# A helical minibinder against a Pseudoalteromonas START domain protein

Target, a START domain-containing protein from an unclassified Pseudoalteromonas: MYYQSHSDNTFEVKAQMSVKGVSTNEFLELLSDTDAAPQWLENISQVKVIKHISPPENLVYSYFNSPWPVRDRDRDSITYSCYSQLTANKSQLLISARPNKQPKNNGVIRITTLNARWLLSEDKGRLDIEYQVYALPDGAIPT

Starting binder, 77 residues: EEEEEEEEIEEAIEDVAIIFGEANQKMFKALKKLLSQKKDGGSKKKILRNIEKEMKKQWREFVKELRKEKKEQKKEQ

Computed backbone of the complex, before any changes:
Amino acid sequence: MYYQSHSDNTFEVKAQMSVKGVSTNEFLELLSDTDAAPQWLENISQVKVIKHISPPENLVYSYFNSPWPVRDRDRDSITYSCYSQLTANKSQLLISARPNKQPKNNGVIRITTLNARWLLSEDKGRLDIEYQVYALPDGAIPT
Amino acid sequence: EEEEEEEEIEEAIEDVAIIFGEANQKMFKALKKLLSQKKDGGSKKKILRNIEKEMKKQWREFVKELRKEKKEQKKEQ
């Protein structure tokens, strides 16, 4: 894992993991199961697909109860997600904030600076998982 | 002191931290569920424990580096 500061004052973090015995499709199915997410994710009380834009594209609402690691106030997010098959063995899920797609809720802080990517590579029963999050646009980060 | 710490944390950095923490939780719990459904015995339980340990280590290092970076930016002002 690493993070780096870019010359345009953005931050990114990347995590990488390898596991045997799990396929890309199995992992993605659980990642995309919004109805089950409150059952197994801490501090998330609501996940709802707002719109099925197209087969690979969804607009999703999430509600976070005092989310770890900040744990100060409830947050919510509206995210656009897009799945792509980059190669036969490599899949990508792009996620970005769309904070203006629904009105803000009183007492809840709307997440506005979310850009994330899952990159999944499969080779001979090994699944390589890469997850990257970065802050964009730059306007909320001091220079 | 608490107000100073809140002022040191940027909204963008808080958003990144929350979403990265969610992603780590999703990754671990999804892998735990999938591997527990496989009949490959105790070696997969050890693999899951090592994955959880590594993810917690990576998260602690991330938070530590963000706090260090904010302190250095404040000094340069």
């Amino acid at each position: 894992m690493y993070y780096q500061s870019h010359s345009d004052n953005t931050f990114e973090v990347k995590a990488q993991m390898s596991v045997k015995g799990v396929s890309t499709n199995e992992f993605l199915e659980l990642l995309s199961d919004t109805d089950a997410a409150p059952q197994w994710l801490e501090n998330i009380s609501q996940v709802k697909v707002i719109k099925h834009i197209s087969p690979p594209e969804n607009l999703v609402y999430s509600y976070f109860n005092s989310p770890w690691p900040v744990r100060d106030r409830d947050r919510d997010s509206i995210t656009y997600s897009c799945y792509s098959q980059l190669t036969a063995n490599k899949s990508q899920l792009l996620i970005s904030a769309r904070p203006n797609k629904q009105p803000k809720n009183n007492g809840v802080i709307r997440i506005t600076t979310l850009n994330a990517r899952w990159l999944l590579s499969e080779d001979k029963g090994r699944l390589d998982i890469e997850y990257q999050v970065y802050a964009l646009p730059d306007g909320a980060i001091p220079t | 002191e608490e107000e100073e710490e809140e002022e040191e944390i940027e909204e963008a950095i808080e958003d990144v931290a929350i979403i990265f923490g969610e992603a780590n939780q999703k990754m671990f719990k999804a892998l735990k569920k999938l591997l527990s459904q496989k009949k490959d015995g105790g070696s997969k339980k050890k693999i899951l424990r090592n994955i959880e340990k590594e993810m917690k280590k990576q998260w602690r290092e991330f938070v530590k580096e963000l706090r260090k970076e904010k302190k250095e930016q404040k000094k340069e002002q």

Binder helix 1 lies across a largely hydrophobic surface of target strands, helices and loops, while helix 2 reaches the target's N-terminal segment and W68. All structures and binding effects here are computed estimates, and none has been tested experimentally.

Each mutant is built on the incumbent, the best design so far, and compared with it. Mutated positions always belong to the binder.

## Helix 1 and the adjoining loop

The first mutant combines M27V and L35V. M27 rests against target F27, W118 and I129, and L35 against target V19 and V22. Computed binding goes down. V27 trades target I129 for M17, and V35 has no steady partner, so valine probably lacks the reach needed at one or both positions.

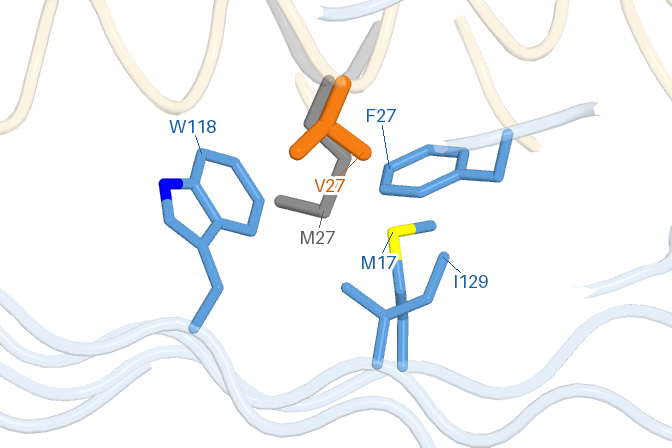
M27V with target M17, F27, W118 and I129, showing the old side chain in gray, the new in orange and target residues in blue. The close-ups each come from a single predicted structure, whose polar contacts are dashed; a bond that most other predictions lack is treated as absent in the text.

E10K changes a residue with no steady target contact, while F20H replaces a ring lying among target M1, V13, A15, Y131 and V133. Predicted affinity falls. K10 also finds no partner, and H20 keeps only target M1 and V13. The smaller, more polar ring likely fills this hydrophobic patch poorly.

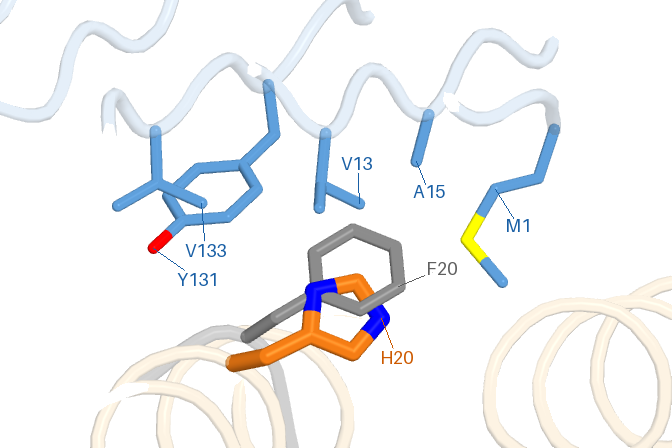
F20H with target M1, V13, A15, Y131 and V133.

E22R and A23L alter neighbors that touch target I44 and F64, and target W118 and Y131, respectively. The calculation strongly disfavors the pair and yields no reliable binding mode. Leucine may crowd the aromatic rings that alanine fits against, though the charge reversal could also be responsible.

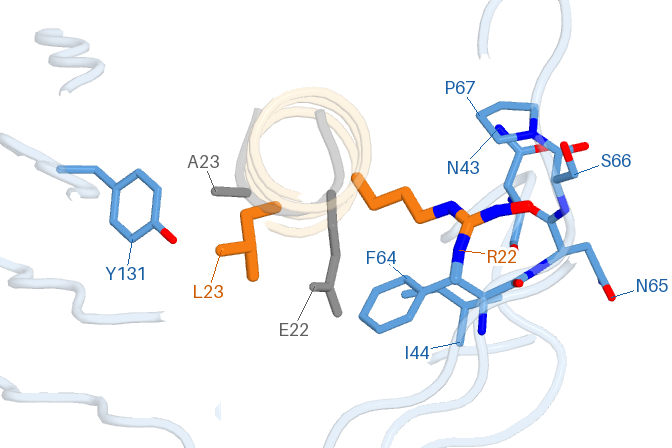
E22R and A23L with target I44, F64, Y131 and nearby residues.

K38R is paired with Q73I. Loop residue K38 forms a salt bridge with target E26 and a hydrogen bond to the target G21 backbone; Q73, on helix 2, has no steady contact. The mutant is predicted to be neutral, and the incumbent stays. R38 reproduces both interactions and I73 gains none, suggesting that either basic side chain serves at 38.

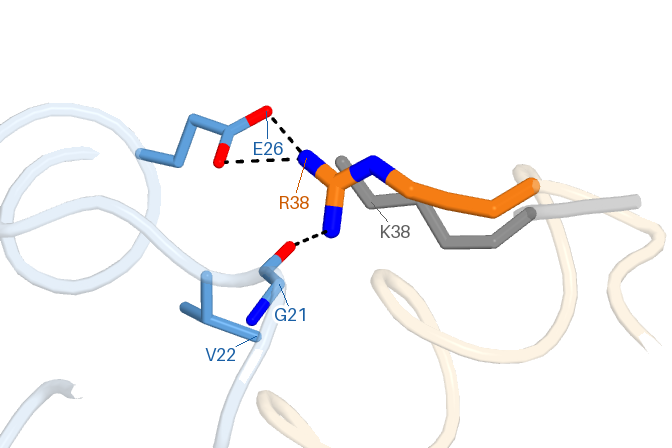
K38R with target G21, V22 and E26.

D15F, A23Q and Q58F come together. D15 touches target I111 and hydrogen-bonds to the target T112 backbone and to T113 through both backbone and side chain. A23 faces target W118 and Y131, and Q58 touches target M1. Computed binding drops sharply, with no dependable placement of the binder. Phenylalanine cannot replace aspartate's hydrogen bonds, and glutamine may be too large at 23, but their effects cannot be separated.

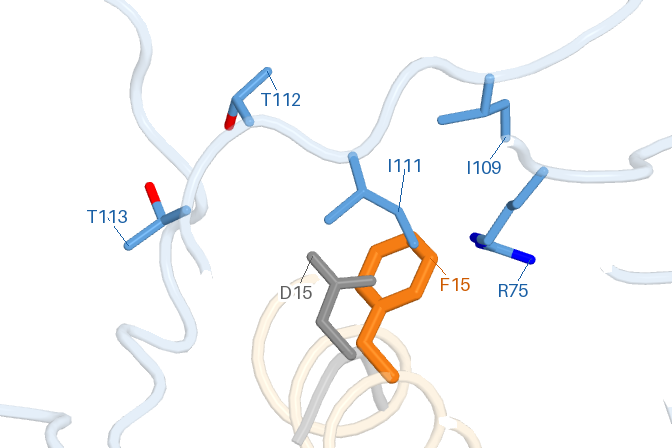
D15F with target R75, I111, T112 and T113.

Another mutant carries E11N, L34R and L35V. E11 has no steady partner, L34 meets target V22, E26 and L30, and L35 meets target V19 and V22. The combination is predicted to be strongly deleterious, and the complex cannot be modeled with confidence. Adding a charge and trimming its neighbor plausibly disrupts the hydrophobic end of helix 1.

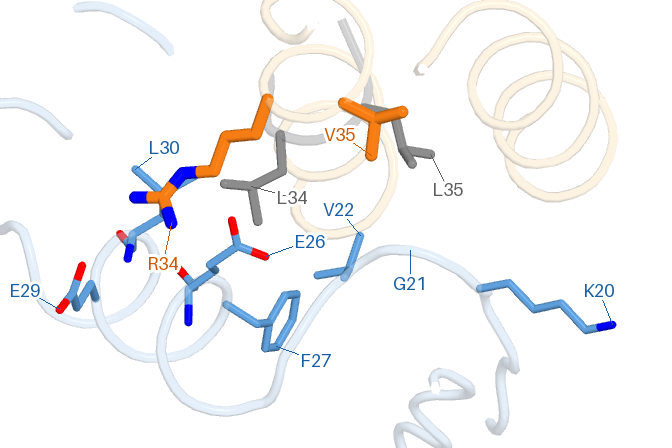
L34R and L35V, superimposed on the earlier design's pose, with target V22, E26, F27 and L30.

A30I and L34I act on the same area, where A30 touches target F27 and L30, and L34 touches target V22, E26 and L30. Predicted affinity rises, and this mutant becomes the incumbent. I30 additionally reaches target L31, while I34 keeps leucine's partners. Fuller hydrophobic packing at 30 is a likely explanation, although neither mutation is tried alone.

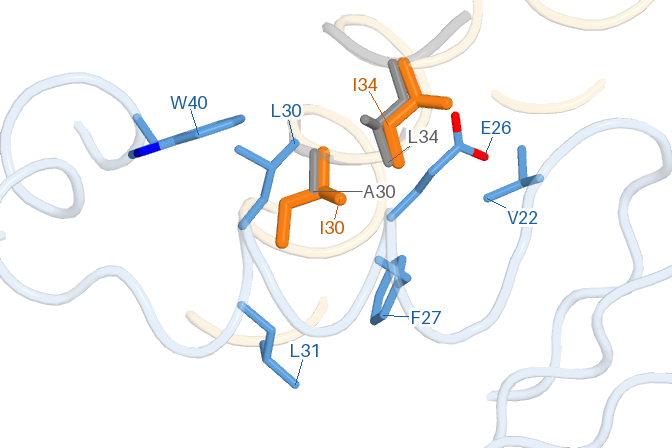
L34I and A30I with target V22, E26, F27, L30, L31 and W40.

## The flanks and center of helix 1

A17M and K26L replace an alanine touching target P69 and a lysine lying along target L31 and L41. The calculation disfavors them. M17 has no steady contact, whereas L26 retains lysine's partners and adds target W40. The lost fit against the target's proline is the more likely cost.

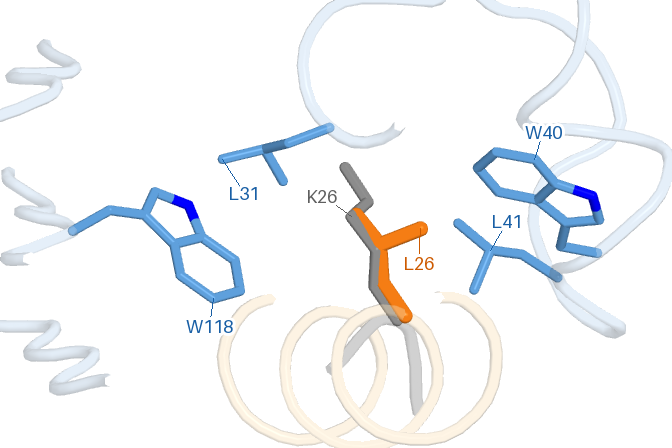
K26L with target L31, W40, L41 and W118.

K29Y comes with L35H. K29 lies against target W40 and hydrogen-bonds to its backbone, and L35 now touches target V22. Computed binding goes down. Y29 stays against the tryptophan without the hydrogen bond, and H35 loses steady contact. Either loss could contribute.

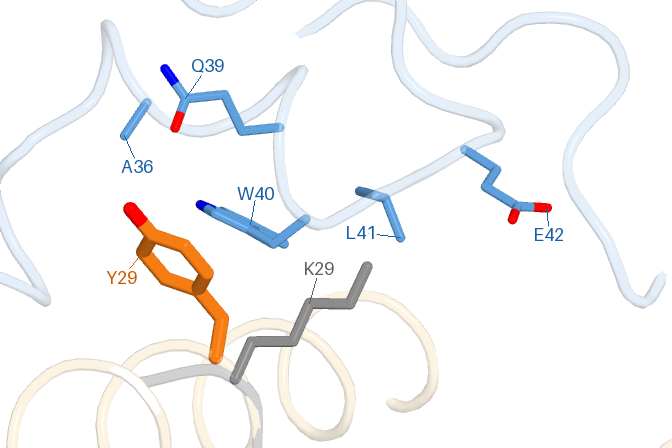
K29Y with target Q39, W40, L41 and E42.

E14K reverses a charge that touches target V70 and pairs with target R75; L31M changes a leucine set against target V22, F27 and I129. The pair is predicted to be deleterious. K14 finds a salt bridge with target D72 but sits near the positive target R75, and M31 exchanges target I129 for M17 and V19. Repulsion, shifted packing or both may be responsible.

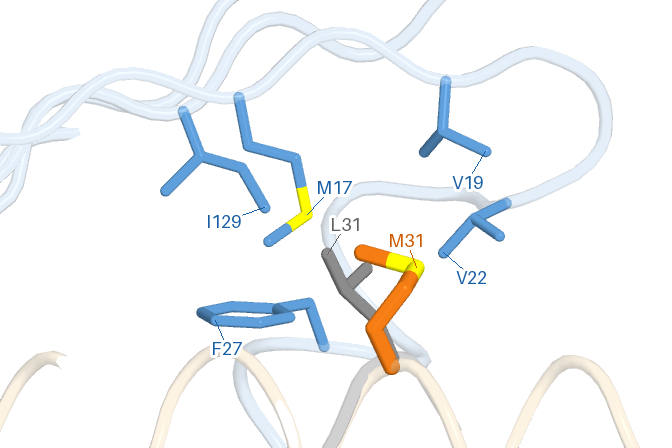
L31M with target M17, V19, V22, F27 and I129.

F20K, M27T and E69W are combined. F20 contacts target V13, K14, A15, Y131 and V133; M27 contacts target M17, F27, W118 and I129; E69 touches target F11. Predicted affinity falls. K20 keeps only target V13, T27 loses target M17 and W118, and W69 gains no new partner. Thinner packing at the center of the interface is the probable cause.

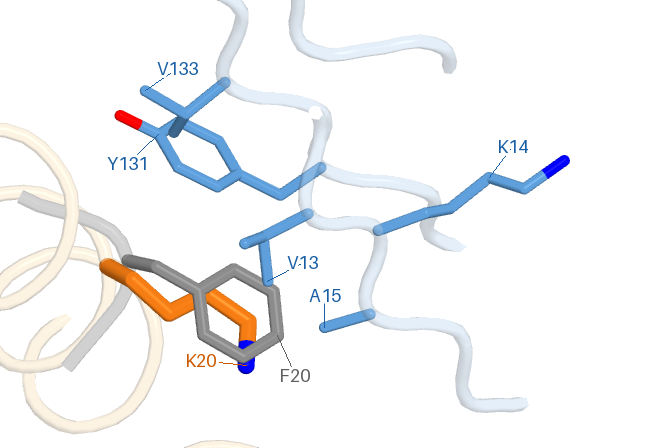
F20K with target V13, K14, A15, Y131 and V133.

D15R, L31Y and E65M alter the hydrogen-bonding partner of target T112 and T113, the leucine against target V22, F27 and I129, and a glutamate touching target Y3. Computed binding goes down steeply, and no trustworthy pose emerges. Arginine is a poor substitute for a short hydrogen-bond acceptor, and tyrosine may be too bulky at 31, but both explanations are tentative.

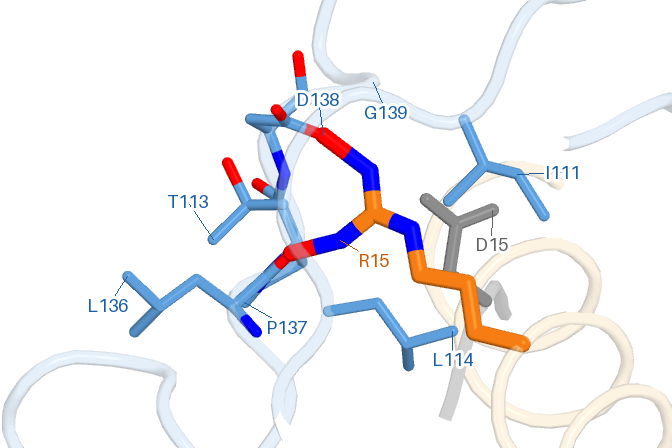
D15R with target I111, T113, L114 and nearby residues.

## Helix 2 and the target's N-terminus

E65L, L66Y and E69R all lie on helix 2. E65 touches target Y3, L66 target W68 and P69, and E69 target F11. The calculation strongly favors this mutant, which becomes the incumbent. L65 spreads across target M1, Y2 and Y3, and Y66 keeps leucine's partners. R69 lies against target Y3 and F11 and hydrogen-bonds to the target T10 backbone. Broader coverage of this aromatic-rich edge likely helps, though the credit belongs to the set.

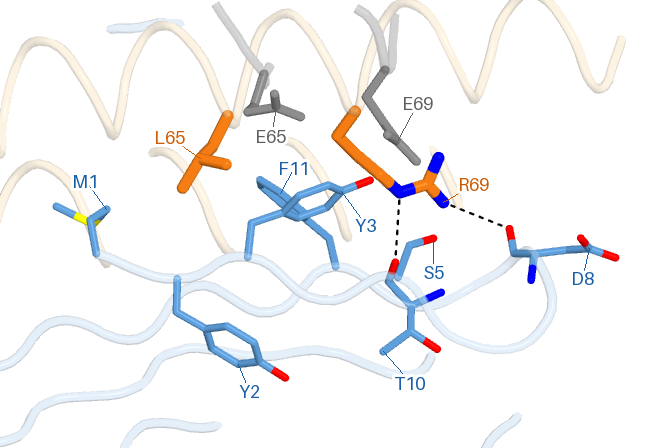
E65L and E69R with target M1, Y2, Y3, T10 and F11.

## Helix 1 along the target's loops and strands

G21K adds a side chain at a position without steady contact, and E22N shortens a residue touching target L41 and F64. Predicted affinity falls. K21 hydrogen-bonds to the target W68 backbone, and N22 exchanges target L41 for I44. Binder D15 loses its bonds to the target T112 and T113 backbone, so the added lysine may displace the helix slightly.

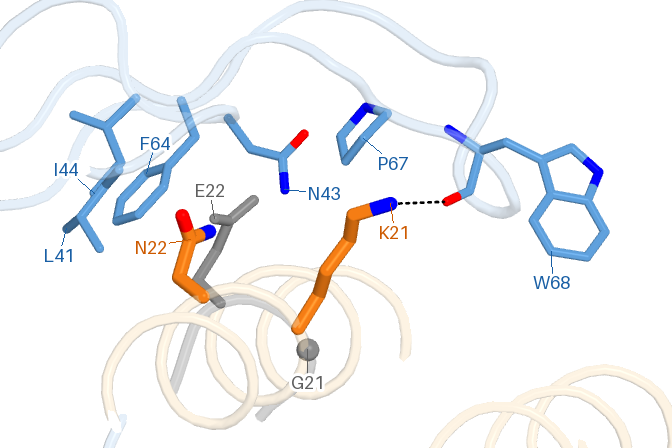
E22N and G21K with target L41, I44, F64, P67 and W68.

F20K returns, now with E72I. F20 spans target M1, V13, K14, A15, Y131 and V133, and E72 hydrogen-bonds to target Y3. The pair is predicted to be strongly deleterious. K20 again retains only target V13, I72 has no steady partner, and binder D15 loses its hydrogen bonds. Every replacement of F20 sheds contacts, suggesting that this patch needs a large hydrophobic ring.

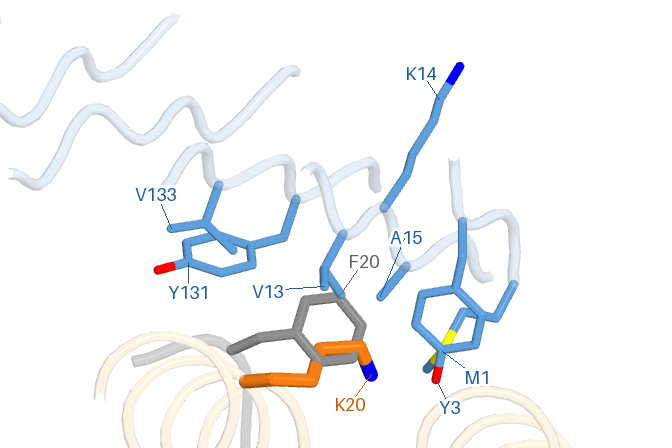
F20K with target M1, V13, K14, A15, Y131 and V133.

I19V is combined with E22N and K26L. I19 touches target F64, I111, L114 and V133, and E22 target L41 and F64. K26 lies along target L31, W40 and L41, with a hydrogen bond to the backbone of that L31. Computed binding is essentially unchanged, and the incumbent stays. V19 keeps target L114 and V133, N22 meets target I44 and F64, and L26 keeps the nonpolar contacts. Binder D15 loses its bonds to target T113, so the contacts do not readily explain the neutrality. The result does suggest that G21K and A17M drove the earlier declines involving E22N and K26L.

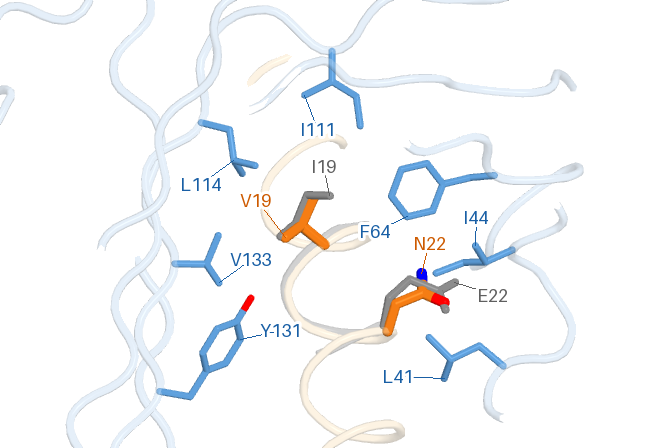
I19V and E22N with target I44, F64, I111, L114 and V133.

E8K, I9K and K29F change a glutamate grazing target P137, an isoleucine touching target N9, and the lysine bonded to the target W40 backbone. The calculation disfavors the mutant. K8 has no steady contact, and K9 still meets target N9. Like tyrosine, F29 touches target W40 without the hydrogen bond, a shared loss that may explain both results.

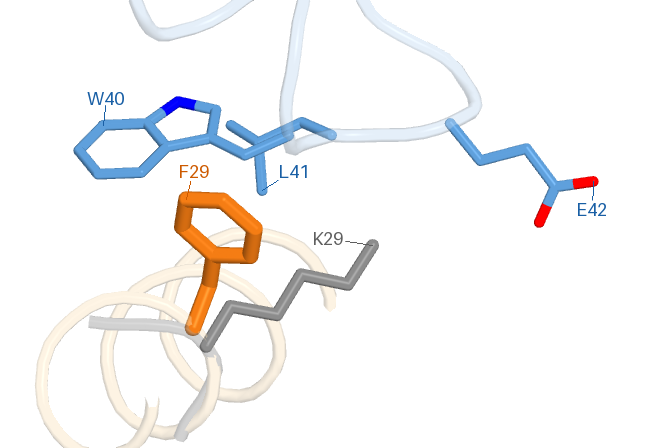
K29F with target W40, L41 and E42.

## The resulting interface

The best design carries A30I, L34I, E65L, L66Y and E69R. Its interface is modeled confidently, and its predicted binding is much stronger than that of the starting binder.

Final binder: EEEEEEEEIEEAIEDVAIIFGEANQKMFKILKKILSQKKDGGSKKKILRNIEKEMKKQWREFVKLYRKRKKEQKKEQ

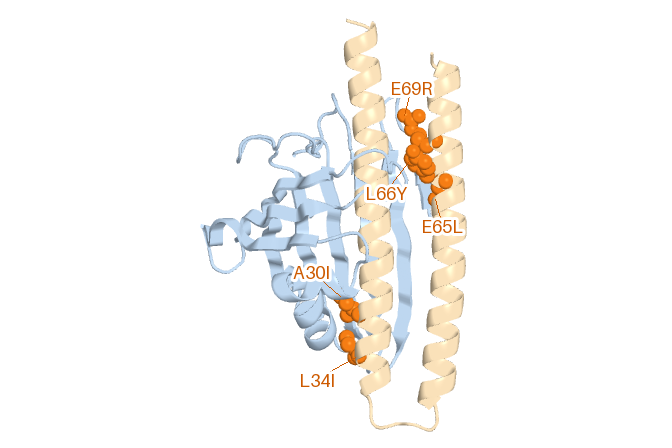
The final complex, with the target pale blue, the binder pale orange and side chains that differ from the start as orange spheres.

The predictions favor a continuous hydrophobic face on binder helix 1: aromatic F20, long M27, and aliphatic residues at 30, 31, 34 and 35. On helix 2, they favor L65, Y66 and R69 together, covering the target's N-terminal aromatics and its W68 and P69.

They also favor keeping the binder's polar anchors: D15 at target T112 and T113, K29 at the target W40 backbone, and lysine or arginine at 38 near target E26. Binder positions 19, 22 and 26 appear to tolerate some variation.

Since mutations always come in groups, the cautions for single positions are inferences. The calculations argue against enlarging binder residues 17, 21 or 23, placing bulky side chains at 15 or aromatics at 29, shortening 27 or 35, and introducing polar or charged groups at 20 or 34.